Mutating an antibody Fv against a BON domain-containing protein

Target, a BON domain-containing protein from Tevenvirinae: MSIANELIKVLNEAKVNQLEVNLQEVSDGIKVTISGDYAGATERVCDSLEEVVSCIKRDIYAYGII

Starting antibody: VH: QVQLVQSGAEVKKPGSSVKVSCKASGGTISELVISWVRQAPGQGLEWMGWIYQSKRETNYAQKFQGRVIITADESSNTAYMELNSLKSEDTAVYYCAKAEVEYVDDELGVFFLTLDIWGQGTMVTVSS VL: DIVLTQTPLSLPVSLGDQASISCRSSQSLQYNPDVTFLHWYLQKPGQSPKLLIYKASNRASGVPDRFSGSGSGTDFTLKISRVEAEDLGVYFCSQSLGGLLITFGAGTKLELK

Here is the predicted structure of the unmutated complex.
């Protein structure tokens, strides 16, 4: 499975779990912001799409249990 | 061995802000996960958020999101917690603590967060 | 939210007594057989909290073997086999599910009768 397909999959899963994910290209990477009405906020600058996918998966697990 | 030394006690008025410092020794602040926890008088512990500067990552508890800013400055080897729009309910001792993390598995990359080294605490009093 | 309920809230003891403190979670803290997101801290009078037990049953460095933790899923226990004066203070259980959501129990004050 391509990394692009994995990214789409985790973004859809985040949406199902009522998490807002924002991705922004910045000068030194990809800024990922994850938040929701019932969740706190995580902000991270990732160097690769693999890192972006990993960040989203972690946050889905942690916030999805609540 | 890592040690964390915090700034001194502060007295603040409602509506103002406070910025508490947490200076590390025996380690590099950007390589540490620094968490902030507060304790109101006679009450339990309340987690506020953490920073992992070398990974350019911050996390804030929902209750404090929008009011708390956690930063780290590698040149002074110091982490900071700034709490804005202070209310009397914010009167508490504020602790910084170094977290221990553990990789869980490849699918999740989850880490657990135990707070193994604590600063001495900073009393912040908010009164009119 | 995950709620941690500690009992008792106050535990009067004599030195040399056994002590037992309970922590119950509103949701399972067991990720897999080896990873449990439940930890214990001691805050002695006038001091910062200190880590005692991590992952339900593992003693932190320097913690005497009279302290033991047990339990899984939602029910956890901290035991002190023989209370010493240096053990007095407030004991907190804590959960760290995924590292992004941390909560503490209300605390159990271990104090002399």
């Amino acid at each position: 499975m391509s990394i692009a397909n994995e990214l789409i999959k985790v973004l859809n899963e985040a949406k199902v779990n009522q998490l807002e994910v924002n991705l922004q290209e910045v000068s030194d990477g990809i800024k990922v912001t994850i938040s929701g009405d019932y969740a706190g906020a995580t902000e991270r600058v990732c160097d690769s799409l693999e890192e972006v996918v990993s960040c989203i998966k972690r946050d889905i697990y942690a916030y999805g249990i609540i | 061995q890592v040690q964390l030394v915090q700034s001194g006690a502060e007295v603040k008025k409602p509506g103002s802000s406070v910025k508490v410092s947490c200076k590390a020794s025996g380690g590099t602040i950007s390589e540490l996960v620094i968490s902030w926890v507060r304790q109101a008088p006679g009450q339990g512990l309340e987690w506020m958020g953490w920073i992992y500067q070398s990974k350019r990552e911050t996390n804030y508890a929902q209750k404090f999101q929008g009011r708390v800013i956690i930063t780290a400055d590698e040149s002074s080897n110091t982490a900071y917690m700034e709490l804005n729009s202070l209310k009397s309910e914010d009167t508490a001792v504020y602790y910084c603590a170094k977290a221990e993390v553990e990789y869980v598995d490849d699918e999740l990359g989850v880490f657990f967060l135990t707070l193994d080294i604590w600063g001495q605490g900073t009393m912040v009093t908010v009164s009119s | 939210d995950i709620v941690l309920t500690q009992t008792p809230l106050s535990l009067p003891v004599s030195l040399g007594d056994q002590a037992s403190i309970s922590c119950r979670s509103s949701q399972s803290l067991q990720y897999n057989p080896d990873v449990t997101f439940l930890h214990w801290y001691l805050q002695k009078p006038g001091q910062s909290p200190k880590l005692l037990i991590y992952k339900a049953s593992n003693r932190a460095s320097g913690v005497p073997d009279r302290f033991s933790g047990s339990g899984s899923g939602t029910d956890f226990t901290l035991k002190i086999s023989r209370v010493e004066a240096e053990d007095l203070g407030v004991y907190f259980c804590s959960q760290s599910l995924g590292g992004l959501l941390i909560t503490f129990g209300a605390g159990t004050k271990l104090e002399l009768k």

The target site comprises a strand from Ala41 to Cys46, nearby loops carrying Asp28 and Asp47, and a helical face from Ser54 to Tyr63. Numbering runs sequentially along each chain, not by an antibody scheme. All structures and outcomes here are computed, not measured.

1. What does heavy-chain E57R + light-chain L101V do? Result: Predicted affinity falls sharply. Heavy-chain Glu57 forms a salt bridge with target Arg58 and lies against target Arg44, so an arginine here probably meets repulsion. Light-chain Leu101 touches target Ile66. The variant cannot be placed reliably, and neither mutation is isolated.

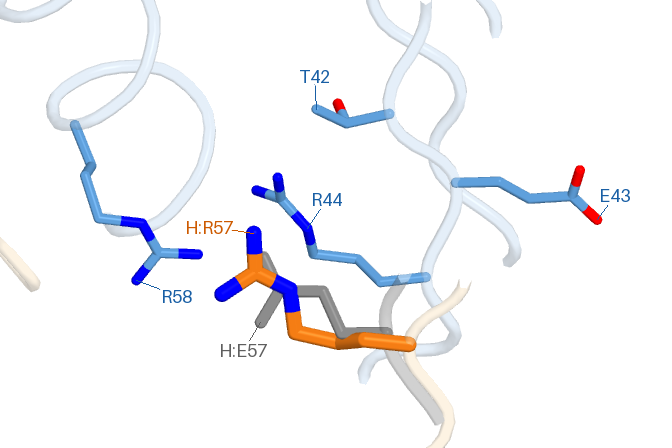
Heavy-chain E57R near target Arg44 and Arg58, with the old side chain gray, the new one orange and target residues blue. Dashes in these pictures mark polar contacts in a single prediction; the text goes by what most predictions agree on, which may be fewer bonds.

2. How does heavy-chain R56D + T58S fare? Result: It comes out behind in the prediction. Heavy-chain Arg56 pairs with target Asp28 and Asp47, which would likely repel an aspartate. Heavy-chain Thr58 bonds to target Glu43 through its backbone, as serine also could, but the new contacts are uncertain.

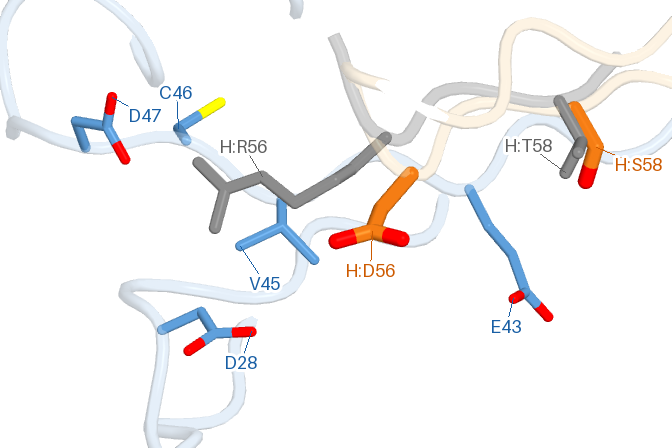
Heavy-chain R56D + T58S near target Asp28, Glu43 and Asp47.

3. What about heavy-chain R56Y + light-chain L100A? Result: Predicted affinity is about the same, and the starting design stays. Tyrosine loses the salt bridges but keeps the backbone bond and packing with target Val45. Alanine trades leucine's packing against the target helix for a backbone hydrogen bond to Tyr63. One mutation may offset the other.

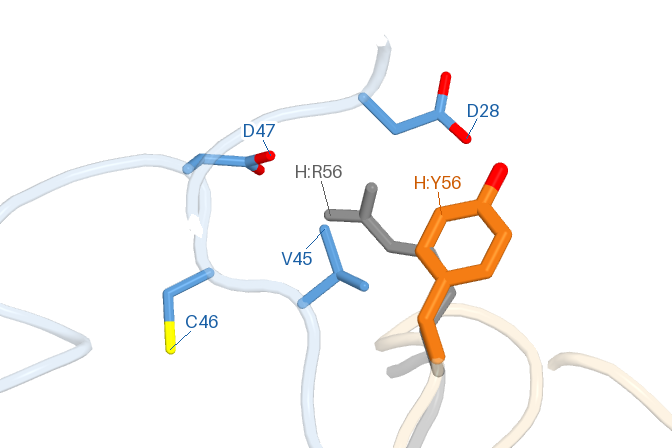
Heavy-chain R56Y beside target Asp28, Val45 and Asp47.

4. How does heavy-chain R56Y + E57D compare? Result: The pair is predicted to bind worse. No dependable structure emerges. Since R56Y is tolerated in step 3, albeit with another partner, suspicion falls on the aspartate, which may be too short to reach target Arg58 comfortably.

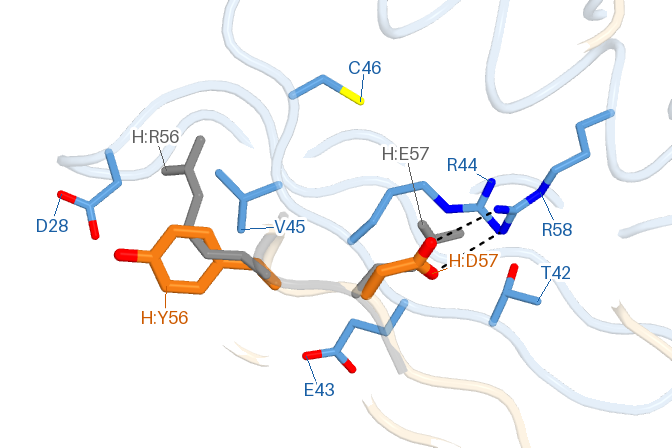
Heavy-chain R56Y + E57D near target Asp28, Arg44, Val45 and Arg58.

5. What follows from heavy-chain R56I + light-chain L97M? Result: Predicted affinity falls. Isoleucine still touches target Val45 but loses arginine's salt bridges and hydrogen bonds, including the backbone pairing. Methionine keeps the contact with target Ile65 and adds Tyr61, apparently too little to compensate.

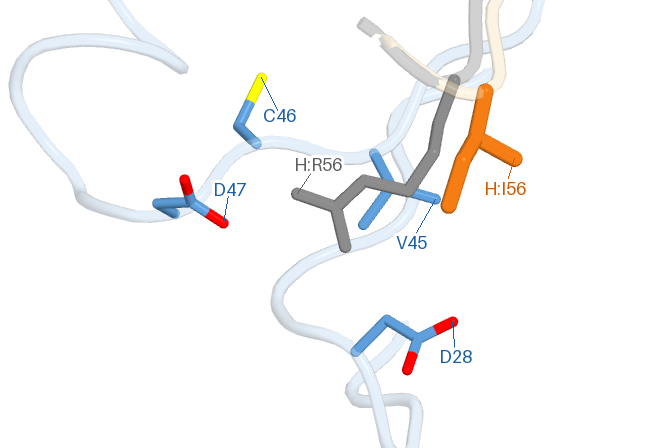
Heavy-chain R56I beside target Asp28, Val45 and Asp47.

6. What does heavy-chain E57Q do alone? Result: The prediction hardly moves, and the mutation is not kept. Glutamine gives up the salt bridge to target Arg58 but hydrogen-bonds to target Arg44. A neutral polar side chain of glutamate's length therefore seems sufficient.

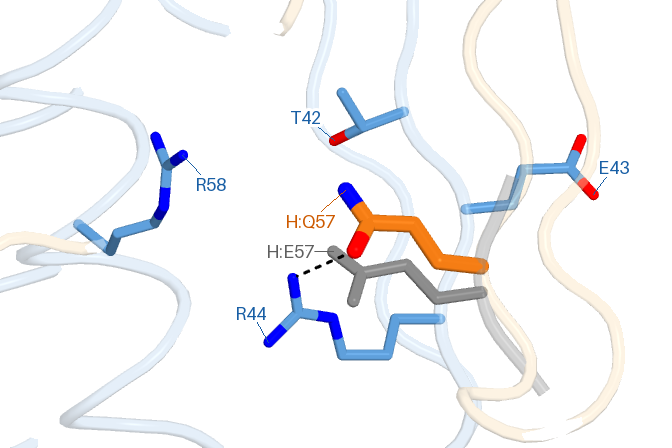
Heavy-chain E57Q among target Thr42, Arg44 and Arg58.

7. How does heavy-chain E57P + F111K fare? Result: It is predicted to weaken binding greatly. Both original residues contact target Arg58. Proline removes a salt bridge and may distort the paired backbone, while lysine could bring positive charge near that arginine. Without a trustworthy pose, both explanations are tentative.

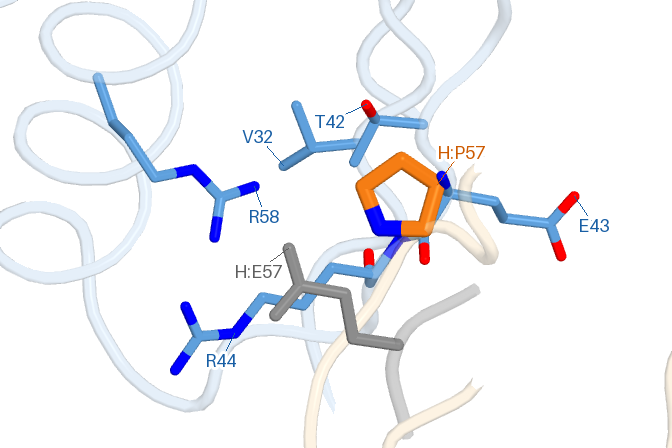
Heavy-chain E57P, laid onto the earlier design's pose, near target Thr42, Arg44 and Arg58.

8. What is the effect of light-chain L100M? Result: Predicted binding is essentially unchanged, so leucine stays. Methionine keeps contact with target Arg58 and Ala62 and exchanges Asp59 and Tyr63 for Thr42. This spot seems to accept different hydrophobic shapes.

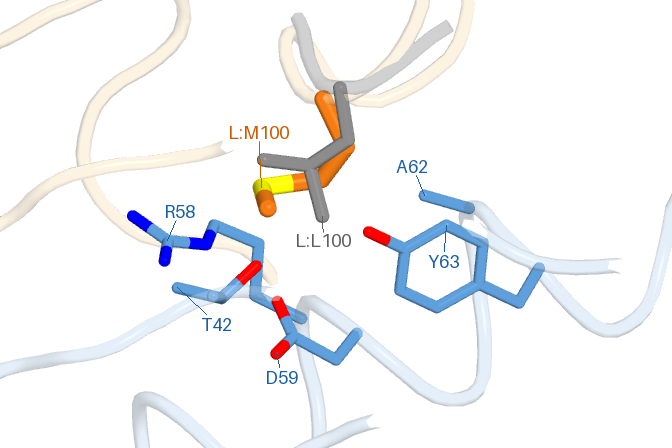
Light-chain L100M near target Thr42, Arg58, Ala62 and Tyr63.

9. And heavy-chain L108I? Result: Predicted affinity rises, making this the best design so far. The CDR-H3 side chain shifts from target Tyr61 to Lys57. Isoleucine branches closer to the backbone, which may seat it better against the hydrocarbon part of that lysine.

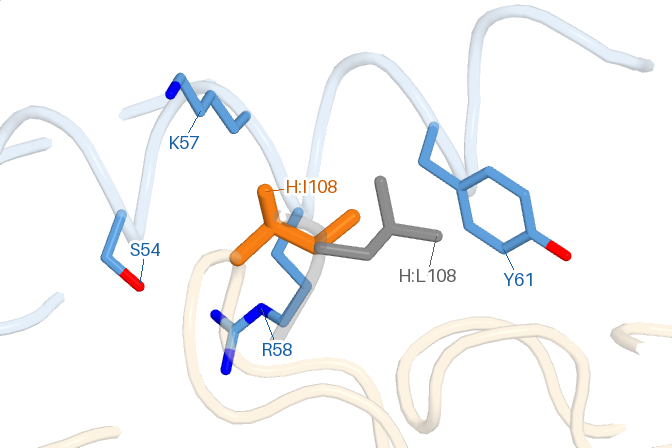
Heavy-chain L108I near target Ser54, Lys57, Arg58 and Tyr61.

10. With L108I in place, what does heavy-chain R56D + light-chain L100Q do? Result: It comes out behind in the prediction. The aspartate keeps the backbone bond to target Val45, but the salt bridges give way to a like charge beside target Asp28. Glutamine adds hydrogen bonds to target Asp59 and Tyr63, which seemingly cannot offset this.

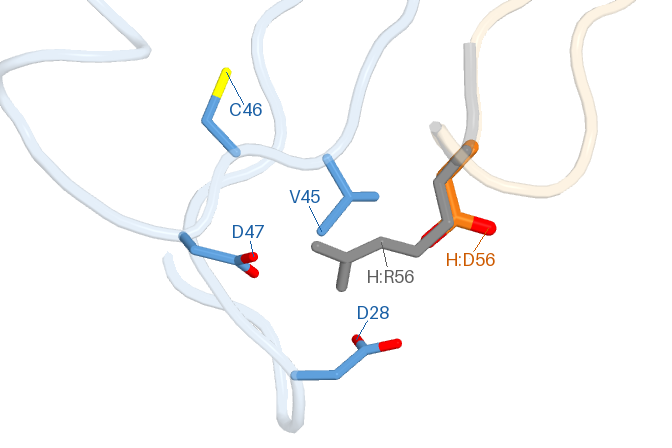
Heavy-chain R56D beside target Asp28, Val45 and Asp47.

11. How does heavy-chain T58V + light-chain L97V compare? Result: It is predicted to bind better, and both mutations carry forward. Heavy-chain Val58 keeps the backbone bond to target Glu43 and now also rests against that residue. Light-chain Val97 touches target Tyr61 as well as Ile65, and light-chain Phe37 also meets Tyr61. Snugger packing at either site could explain the gain.

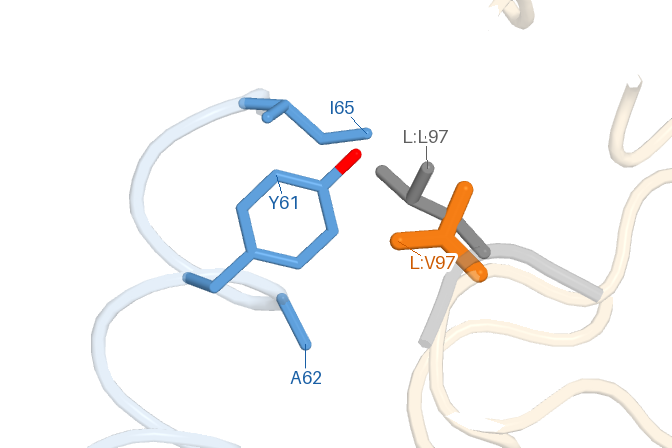
Light-chain L97V near target Tyr61, Ala62 and Ile65.

12. What about heavy-chain R56V + light-chain V97W? Result: Predicted affinity falls steeply. Heavy-chain Val56 holds on to target Val45 but cannot pair with the aspartates. Tryptophan adds contact with target Ala62, while light-chain Phe37 leaves target Tyr61 and heavy-chain Ile108 moves from target Lys57 to Tyr61. Lost charge pairing and crowding may both contribute.

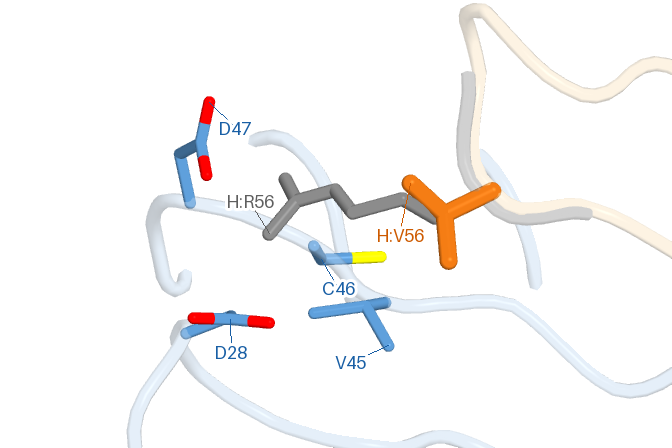
Heavy-chain R56V beside target Asp28, Val45 and Asp47.

13. What follows from heavy-chain E57Y + light-chain Q27L? Result: The pair comes out far behind in the prediction. Heavy-chain Glu57 by now forms salt bridges with target Arg44 and Arg58, and tyrosine replaces these with a hydrogen bond to Arg58. Leucine cannot make light-chain Gln27's hydrogen bond to the target Ile65 backbone. Heavy-chain Asn59 also loses its bonds to target Ala41 and Thr42, suggesting wider disruption.

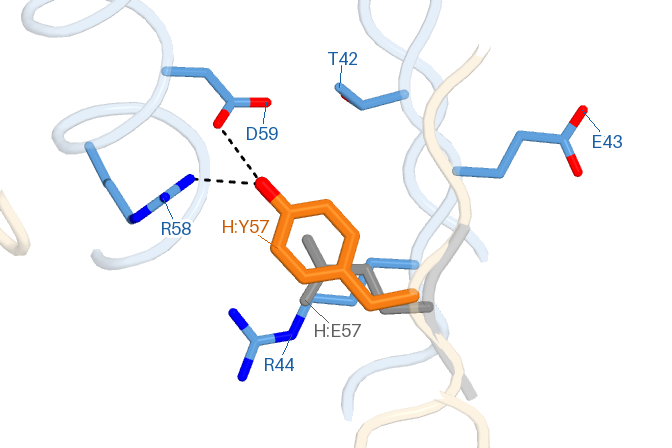
Heavy-chain E57Y among target Thr42, Arg44 and Arg58.

14. How does heavy-chain R56I + V58Y fare? Result: It is predicted to bind much worse. Isoleucine touches target Asp28 and Val45 but again loses the salt bridges and backbone pairing. Tyrosine keeps the backbone bond to target Glu43 without valine's packing. Both mutations plausibly loosen the hold on the strand.

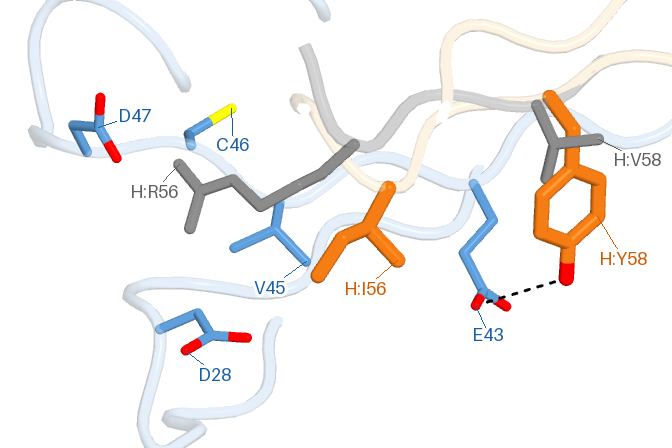
Heavy-chain R56I + V58Y near target Asp28, Glu43, Val45 and Asp47.

15. What does heavy-chain R56K do alone? Result: It is predicted to weaken binding substantially. Lysine keeps the salt bridge to target Asp28 and the backbone pairing with Val45, but loses the Asp47 bridge and arginine's side-chain hydrogen bonds to the target backbone. Charge alone apparently cannot replace the broad guanidinium group, although these contacts leave the tolerance of tyrosine in step 3 unexplained.

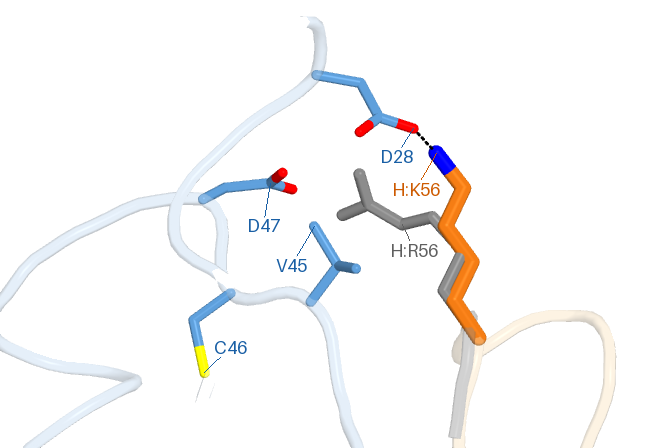
Heavy-chain R56K beside target Asp28, Val45 and Asp47.

16. What is the effect of light-chain L29P + Y31F? Result: The pair comes out ahead in the prediction and is kept. Position 29 makes no steady target contact before or after, and phenylalanine lies against target Tyr61 as tyrosine does. Elsewhere, heavy-chain Glu107 gains a salt bridge with target Lys57. The local contacts do not explain the gain, though proline may alter the loop's shape.

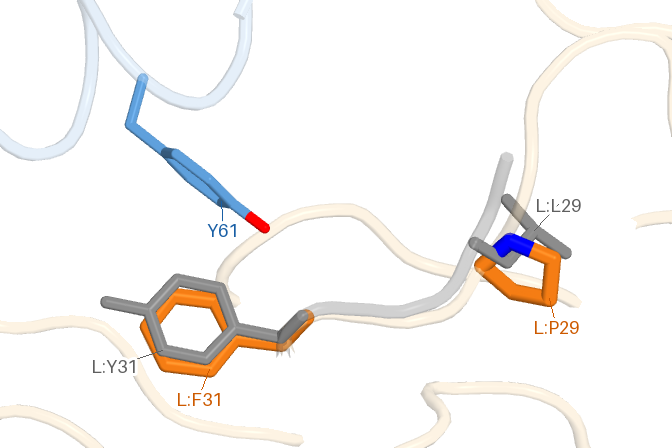
Light-chain L29P + Y31F shown with target Tyr61.

The best design overall carries heavy-chain T58V + L108I and light-chain L29P + Y31F + L97V, and is predicted to bind far better than the start.

Final antibody: VH: QVQLVQSGAEVKKPGSSVKVSCKASGGTISELVISWVRQAPGQGLEWMGWIYQSKREVNYAQKFQGRVIITADESSNTAYMELNSLKSEDTAVYYCAKAEVEYVDDEIGVFFLTLDIWGQGTMVTVSS VL: DIVLTQTPLSLPVSLGDQASISCRSSQSPQFNPDVTFLHWYLQKPGQSPKLLIYKASNRASGVPDRFSGSGSGTDFTLKISRVEAEDLGVYFCSQSVGGLLITFGAGTKLELK

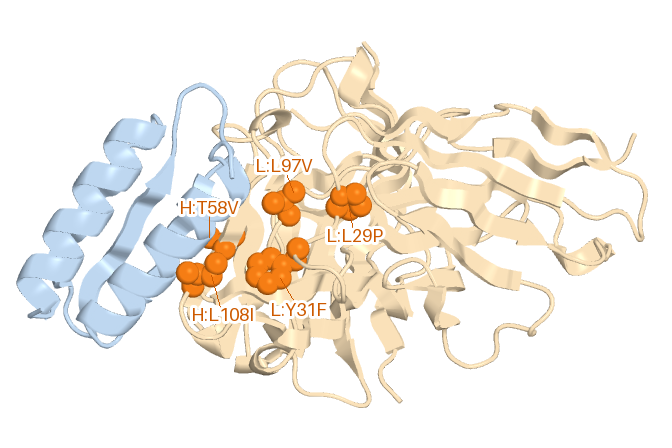
The whole final complex, with the target pale blue, the antibody pale orange and side chains that differ from the start as orange spheres.

Along the target strand, the predictions favor backbone pairing from heavy-chain positions 56, 58 and 60 to target Val45, Glu43 and Ala41. They favor arginine at heavy-chain 56, reaching both target Asp28 and Asp47, and glutamate at 57, facing target Arg44 and Arg58, with glutamine tolerated.

Against the target helix, they favor moderately sized hydrophobic side chains: isoleucine at heavy-chain 108, the only gain traced to a single mutation, and leucine or methionine at light-chain 100. Valines at heavy-chain 58 and light-chain 97 are favored as a pair, as are light-chain Pro29 and Phe31, whose ring meets target Tyr61.

The predictions argue against lysine at heavy-chain 56. On the evidence of paired mutations only, they also disfavor aspartate, valine or isoleucine there; arginine, proline, aspartate or tyrosine at heavy-chain 57; and bulky aromatics at heavy-chain 58 or light-chain 97.